Student: A phenylalanine sits midway along a strand of IscA, an iron-binding protein of Fe-S cluster assembly, here from Hamadaea. How does this nanobody meet it?

The target sequence is: MLAVTERAADAIRALTDAPQIPDGSGLRISSGEGAGTLQLSLVAAPADGDQILSSGDALLFLDSDATLLLDEKMIDATMTDGGEIQFVLADQELDR

The starting nanobody is: EVQLVESGGGLVQAGGSLRLSCVASGITVEDNELAWYRQPPGNERDWVATIIGRIRLYADSVKGRFTVSRDNAKNTLYLQMNSLEPEDTATYYCWDNNNAIWGQGTLVTVSS

The two are predicted to dock like this:
Amino acid sequence: MLAVTERAADAIRALTDAPQIPDGSGLRISSGEGAGTLQLSLVAAPADGDQILSSGDALLFLDSDATLLLDEKMIDATMTDGGEIQFVLADQELDR
Amino acid sequence: EVQLVESGGGLVQAGGSLRLSCVASGITVEDNELAWYRQPPGNERDWVATIIGRIRLYADSVKGRFTVSRDNAKNTLYLQMNSLEPEDTATYYCWDNNNAIWGQGTLVTVSS
């Protein structure tokens, strides 16, 4: 399962906290328009079959392909002085 | 017609830097979801970085070393690659998700 850091949750909240963005909106990671690609979008609701990840009010949706690809990963973020949001997808270190 | 033309690849020693360019026509780089992918020799194409609006998304293997950016006036996407390692050796491709279009690729070879 993809883990969401507090910084990534804050960044997602910042992206969805605008007057024209409906409540329940989230960041979606899904299969892109080409084989083996990914895409990002802001959506008002998850699609059928999406994995729904929540951290407080922050919502992240994964389609079935992204769910498999991002299993055992984490998403983190930083925000730059210029207003850019930088996300990183990293491996979780599982020690068992 | 949408076209993406990569350039800036070459041979570089480990620890070096290189900037790749992707000149776009038929689209506006500011408006589209664009990405860099790379295909190491004999391997599948791997995602590197994505840019859409103010969002930049990076693979962990390149975080802190690579920076994706764009110059709207030149309609060009960039990948600044620092602290290059032999594992970064690959053909690098520009991808426009909105039109499902790949560039032809530019080869980066990092020698130890």
């Amino acid at each position: 399962m993809l883990a969401v850091t507090e910084r990534a949750a804050d960044a997602i909240r910042a992206l969805t906290d605008a007057p024209q963005i409906p409540d329940g909106s989230g960041l979606r990671i899904s299969s892109g328009e080409g084989a083996g690609t990914l895409q990002l979008s802001l959506v008002a609701a998850p699609a059928d079959g999406d994995q729904i990840l929540s951290s407080g009010d922050a919502l992240l949706f994964l389609d079935s392909d992204a769910t498999l690809l991002l299993d055992e990963k984490m998403i983190d973020a930083t925000m730059t002085d210029g207003g850019e949001i930088q996300f990183v997808l990293a491996d979780q270190e599982l020690d068992r | 017609e949408v076209q993406l033309v990569e350039s800036g690849g070459g041979l570089v020693q480990a620890g070096g830097s290189l900037r790749l360019s992707c000149v776009a026509s038929g689209i506006t780089v500011e408006d589209n979801e664009l990405a860099w992918y790379r295909q190491p020799p004999g391997n599948e194409r791997d995602w590197v970085a994505t840019i859409i609006g103010r969002i930049r998304l990076y693979a962990d293997s390149v975080k802190g070393r690579f920076t994706v950016s764009r110059d709207n006036a030149k309609n060009t996407l960039y990948l600044q690659m620092n602290s290059l390692e032999p594992e970064d050796t690959a053909t690098y491709y520009c991808w426009d998700n909105n039109n499902a279009i790949w560039g032809q690729g530019t080869l980066v070879t990092v020698s130890s």

Tutor: Every structure and binding effect here is a computed prediction, however believable, and none is a measurement. Numbering runs sequentially along each chain, with no antibody scheme.

That residue is the target's Phe87. The binder's CDR2 pairs backbone to backbone with its strand, from Ile85 to Leu89, and lays side chains against the target's Leu15, Leu40, Phe87 and Leu89. CDR1, CDR3 and some framework residues cover the target's stretch from Glu33 to Leu40.

Student: What does Y58L do in CDR2?

Tutor: It is predicted to be deleterious. Like tyrosine, leucine touches the target's Gln86 and makes backbone hydrogen bonds with Phe87 and Leu89. The contacts leave the loss unexplained, though tyrosine's greater preference for strands may matter.

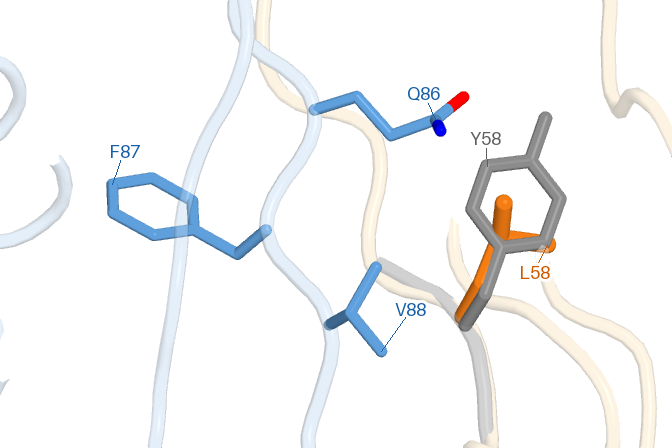
Y58L beside the target's Gln86, Phe87 and Val88, with the old side chain gray, the new one orange and the target blue. The close-ups each come from a single predicted structure, whose polar contacts are dashed; some don't hold up in repeat predictions, and the text doesn't count them.

Student: And R56P, on the same strand?

Tutor: Predicted affinity is far lower, and no reliable pose emerges. Arg56 forms a salt bridge with the target's Glu84 and backbone hydrogen bonds with Ile85 and Phe87. Proline has no amide hydrogen to donate, so it probably breaks the strand pairing.

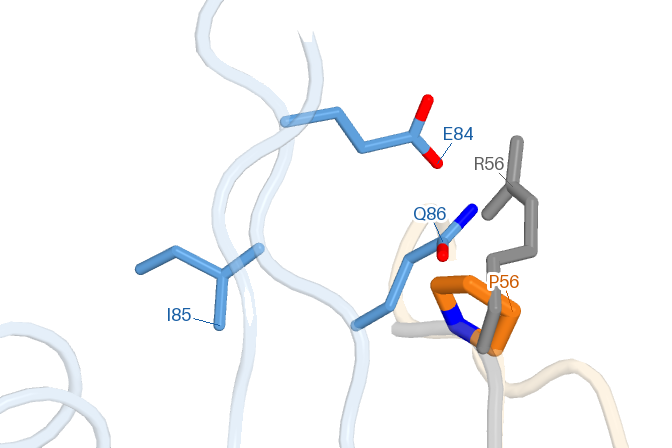
R56P with the target's Glu84, Ile85 and Gln86.

Student: What about R54S together with A59M?

Tutor: The pair comes out far behind in the prediction, with its placement uncertain. Arg54 makes a backbone hydrogen bond with the target's Ile85, and Ala59 only grazes Leu89. Either change could be responsible.

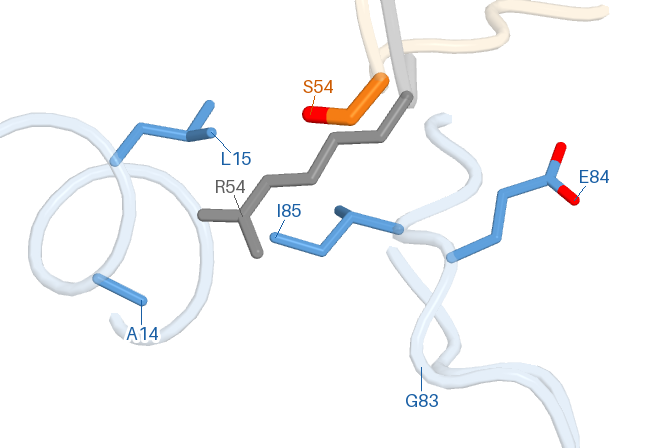
R54S near the target's Ala14, Leu15 and Gly83 to Ile85.

Student: How does E33D fare in CDR1?

Tutor: It is predicted to destabilize the complex greatly, leaving no dependable pose. The binder's Glu33 lies against the target's Gln39 and Leu40 and hydrogen-bonds to the Leu40 backbone. Aspartate keeps the charge but may be too short to reach.

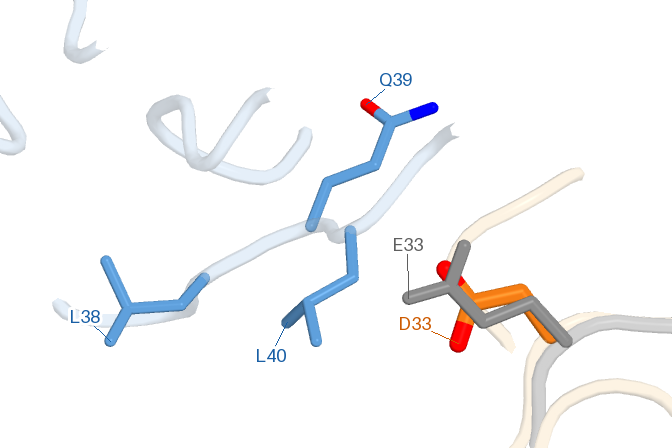
The binder's E33D with the target's Leu38, Gln39 and Leu40.

Student: Then E33Q, which keeps the length?

Tutor: It too is predicted to be strongly deleterious, with no settled pose. Taken with aspartate, this suggests that the bond to the target's Leu40 backbone depends on both reach and a charged acceptor.

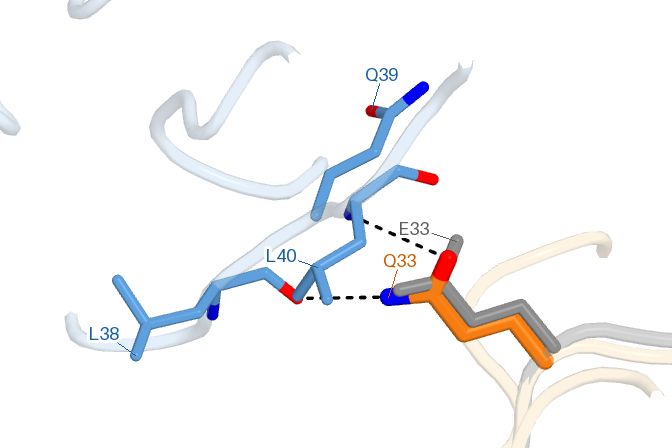
The binder's E33Q beside the target's Leu38 to Leu40.

Student: What happens with R54T alone?

Tutor: Predicted affinity drops sharply, and the binder cannot be placed reliably. Threonine could in principle keep Arg54's backbone bond to the target's Ile85, so that contact is no explanation. Perhaps a short, branched residue suits this CDR2 turn poorly.

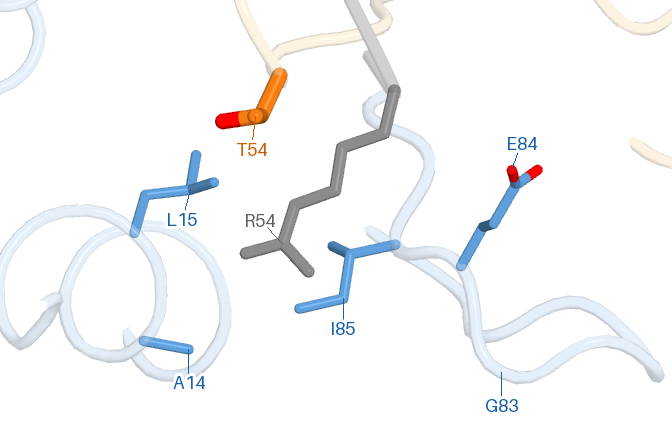
R54T near the target's Ala14, Leu15 and Gly83 to Ile85.

Student: And Y58K?

Tutor: It comes out behind in the prediction. Lysine keeps the backbone bonds and the contact with the target's Gln86, and also reaches Val88. Since leucine loses too, the aromatic ring may offer something these contacts miss.

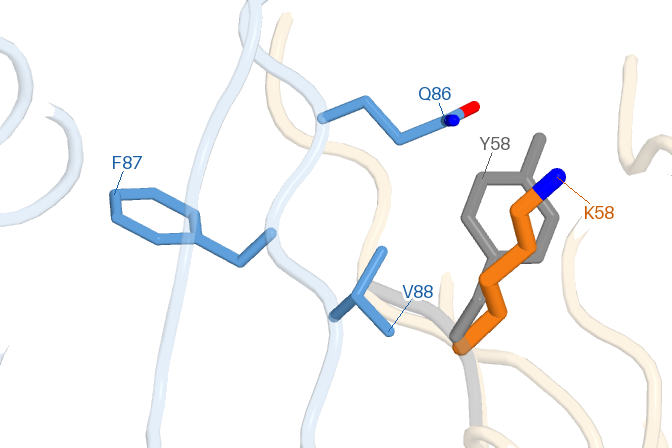
Y58K with the target's Gln86, Phe87 and Val88.

Student: Suppose E33L is combined with Y58E?

Tutor: Predicted affinity is much lower, and the pose is unresolved. Leucine's side chain cannot make glutamate's hydrogen bond to the target's Leu40, and Glu58 removes the ring from the paired strand. Both positions have already proved sensitive, so neither can be singled out.

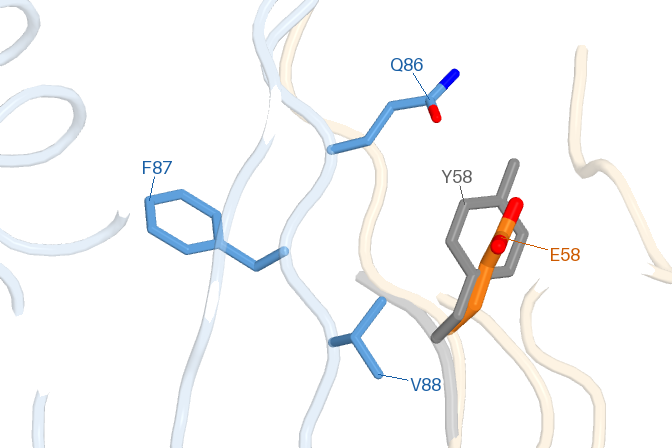
Y58E, laid onto the earlier design's pose, with the target's Gln86 to Val88.

Student: Could A100R in CDR3 pair with the target's Glu33?

Tutor: It is predicted to be highly deleterious, and yields no trustworthy pose. Ala100 rests against that glutamate. A salt bridge looks possible on paper, but arginine may be too bulky for so close an approach.

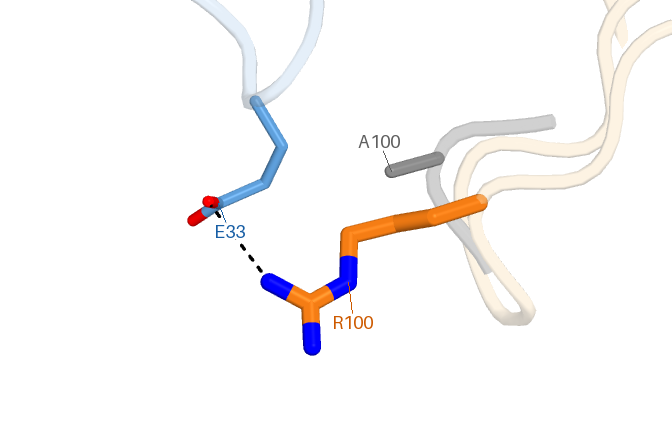
A100R beside the target's Glu33.

Student: What of W95E?

Tutor: This variant falls far behind in the prediction, without a clear binding position. Trp95 covers the target's Glu33, Gly34 and Thr37. Glutamate probably loses that broad surface while bringing a negative charge near the target's own.

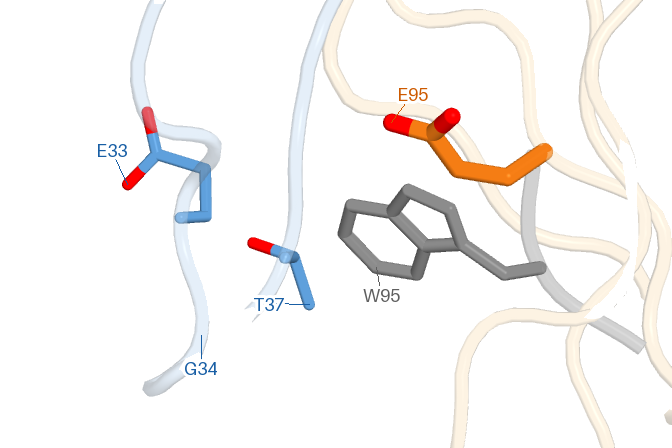
W95E with the target's Glu33, Gly34 and Thr37.

Student: How about I52L in CDR2?

Tutor: It is predicted to be neutral. Isoleucine only brushes the target's Leu40, whereas leucine packs against it, but the closer contact brings no clear gain. The starting design remains the running best.

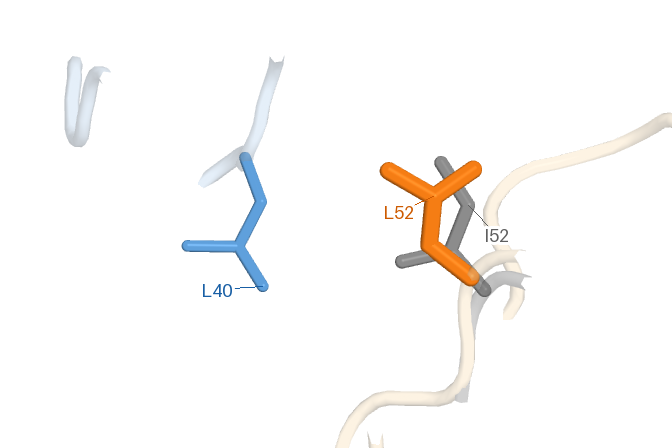
I52L beside the target's Leu40.

Student: And I52L together with L57M?

Tutor: Predicted affinity is higher, and both changes enter the running best. Leu52 again meets the target's Leu40, while Met57 touches Leu40, Phe87 and Leu89, just as Leu57 does. Since I52L alone is neutral, methionine probably makes the difference, perhaps by flexing to fit the hydrophobic patch, though it may need Leu52 beside it.

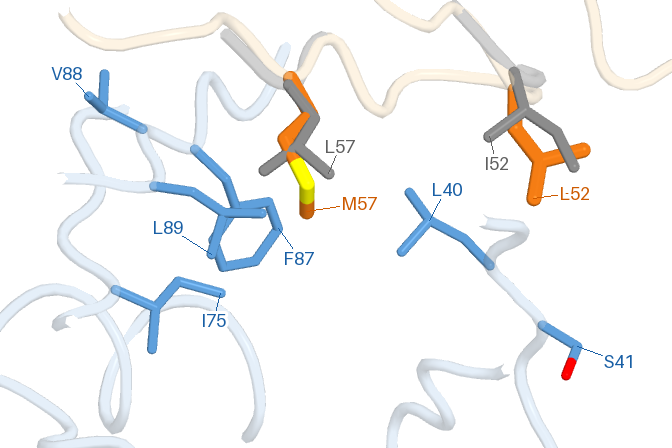
L57M and I52L with the target's Leu40, Ser41, Ile75 and Phe87 to Leu89.

Student: From there, what does M57S do?

Tutor: It is predicted to destabilize the complex severely, and no convincing pose remains. Small, polar serine is unlikely to replace methionine's packing against the target's Leu40, Phe87 and Leu89.

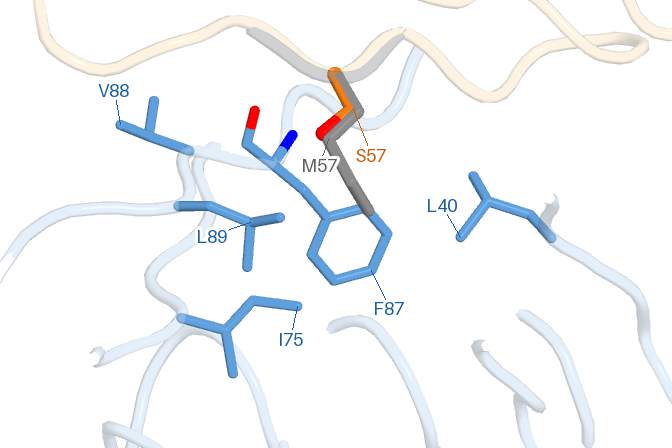
M57S, laid onto the earlier design's pose, with the target's Leu40, Ile75 and Phe87 to Leu89.

Student: And A59P?

Tutor: That is predicted to be beneficial, and it joins the running best. Alanine grazes the target's Leu89, and proline grazes both Val88 and Leu89, which hardly explains the gain. Lying between Tyr58 and Asp60, whose backbones both bond to the target, proline may stiffen the chain in a useful shape.

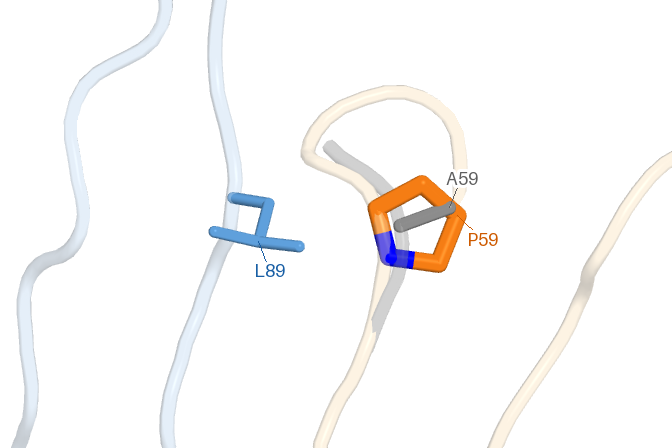
A59P beside the target's Leu89.

Student: What follows from T50W?

Tutor: Predicted affinity is far lower. Thr50 scarcely reaches the target's Leu40, and tryptophan does pack against it. The added contact cannot explain the loss, but so large a ring may crowd its neighbors.

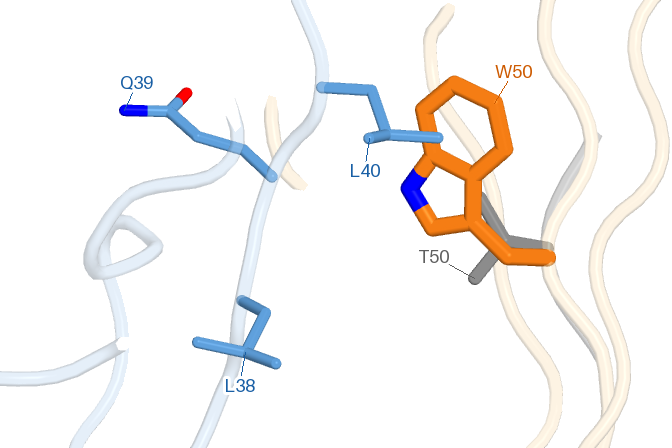
T50W with the target's Leu38, Gln39 and Leu40.

Student: How does I55N compare with the running best?

Tutor: It comes out far behind in the prediction, and its pose is doubtful. Ile55 sits against the target's Leu15 and Phe87. Asparagine is similar in size, but probably puts an amide where these nonpolar partners cannot satisfy it.

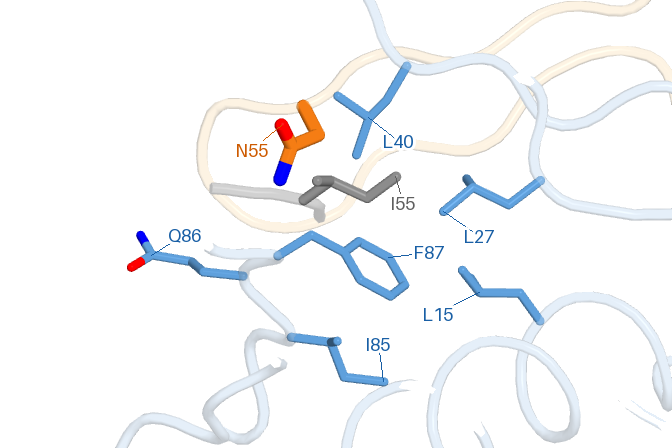
I55N among the target's Leu15, Leu27, Leu40 and Ile85 to Phe87.

Student: What about reversing a charge with R56E?

Tutor: Predicted affinity is essentially unchanged, so Arg56 stays. The salt bridge with the target's Glu84 gives way to like charges close together, and the binder's Arg54 loses a contact it has by now made with Leu15. However, Glu56 keeps the backbone bonds to Ile85 and Phe87 and adds a hydrogen bond to Gln86. Set against proline, this suggests that the backbone matters more here than the charge.

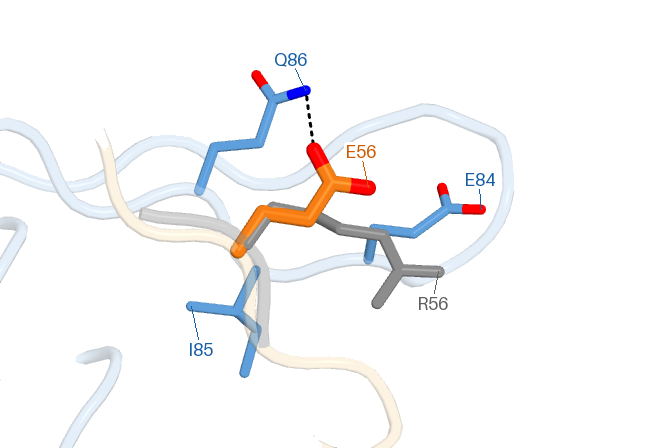
R56E with the target's Glu84, Ile85 and Gln86.

Student: And R54W with M57I?

Tutor: Together they are predicted to be strongly deleterious. Trp54 keeps the contacts with the target's Leu15 and Ile85 but loses the hydrogen bond that Arg54 now makes to the Ala14 backbone. Ile57 touches the same residues as methionine, and the binder's Tyr58 regains a contact with Gln86. The lost bond or isoleucine's branched shape could be the cause, but this variant cannot separate them.

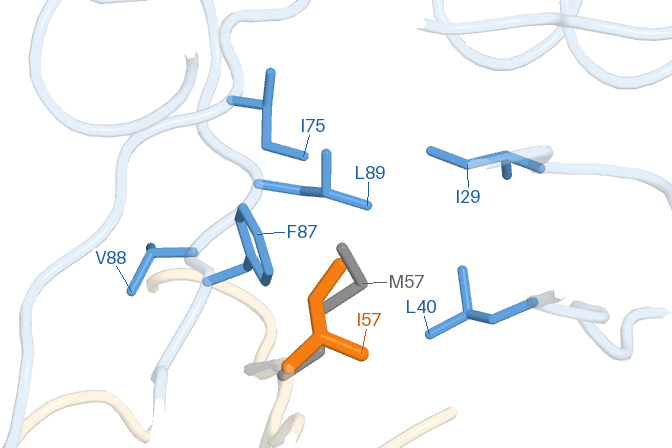
M57I with the target's Ile29, Leu40, Ile75 and Phe87 to Leu89.

Student: What does T50I do?

Tutor: It is predicted to stabilize the complex and becomes the running best. Where threonine barely reaches the target's Leu40, isoleucine packs against both Leu38 and Leu40, and the binder's Trp47 now meets Leu38 too. Given the tryptophan result, this space seems to suit a nonpolar side chain of moderate size.

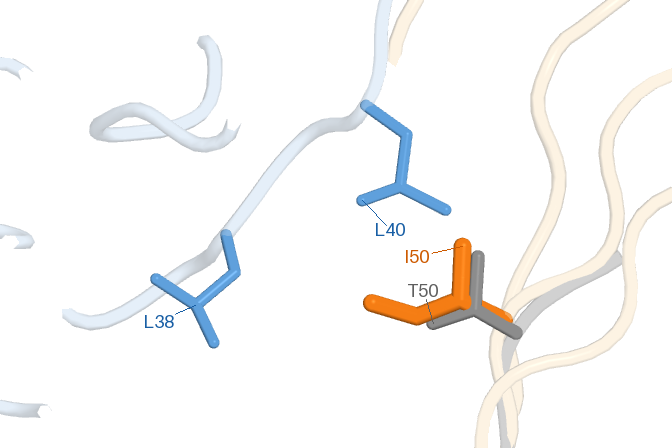
T50I with the target's Leu38 and Leu40.

Student: Which design is best overall?

Tutor: The one carrying T50I, I52L, L57M and A59P. It comes out far ahead of the start in the prediction, and its interface is modelled with confidence.

Its sequence is: EVQLVESGGGLVQAGGSLRLSCVASGITVEDNELAWYRQPPGNERDWVAIILGRIRMYPDSVKGRFTVSRDNAKNTLYLQMNSLEPEDTATYYCWDNNNAIWGQGTLVTVSS

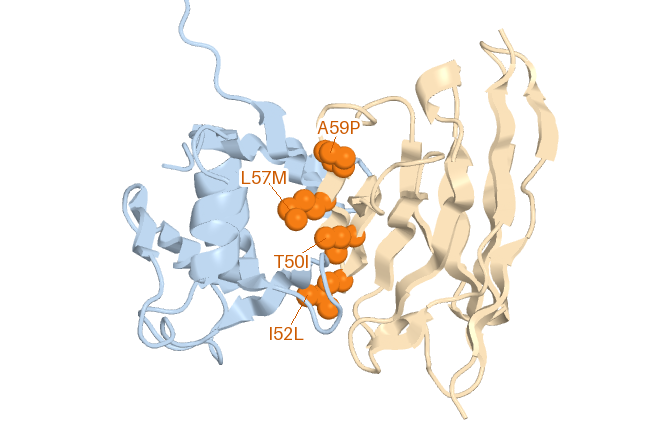
The final complex, with the target pale blue, the binder pale orange and the side chains that differ from the start as orange spheres.

Student: So what does this target want from a binder?

Tutor: The predictions favor a CDR2 that pairs with the target's Ile85 to Leu89 through the backbones of binder positions 54, 56, 58 and 60. Along it they favor arginine at 54, tyrosine at 58 and proline at 59, while 56 tolerates either charge.

The target's Leu15, Leu38, Leu40, Phe87 and Leu89 call for well-fitted hydrophobic side chains: isoleucine at binder positions 50 and 55, methionine at 57, and leucine at 52, where isoleucine does about as well in the starting design. Beyond CDR2, the predictions favor keeping the binder's Glu33 for the target's Leu40 backbone, and Trp95 and a small residue at 100 against the target's loop.

They argue against proline at 56, polar residues at 55 or 57, an acid at 95, bulk at 50 or 100, and even conservative replacements for the binder's Glu33.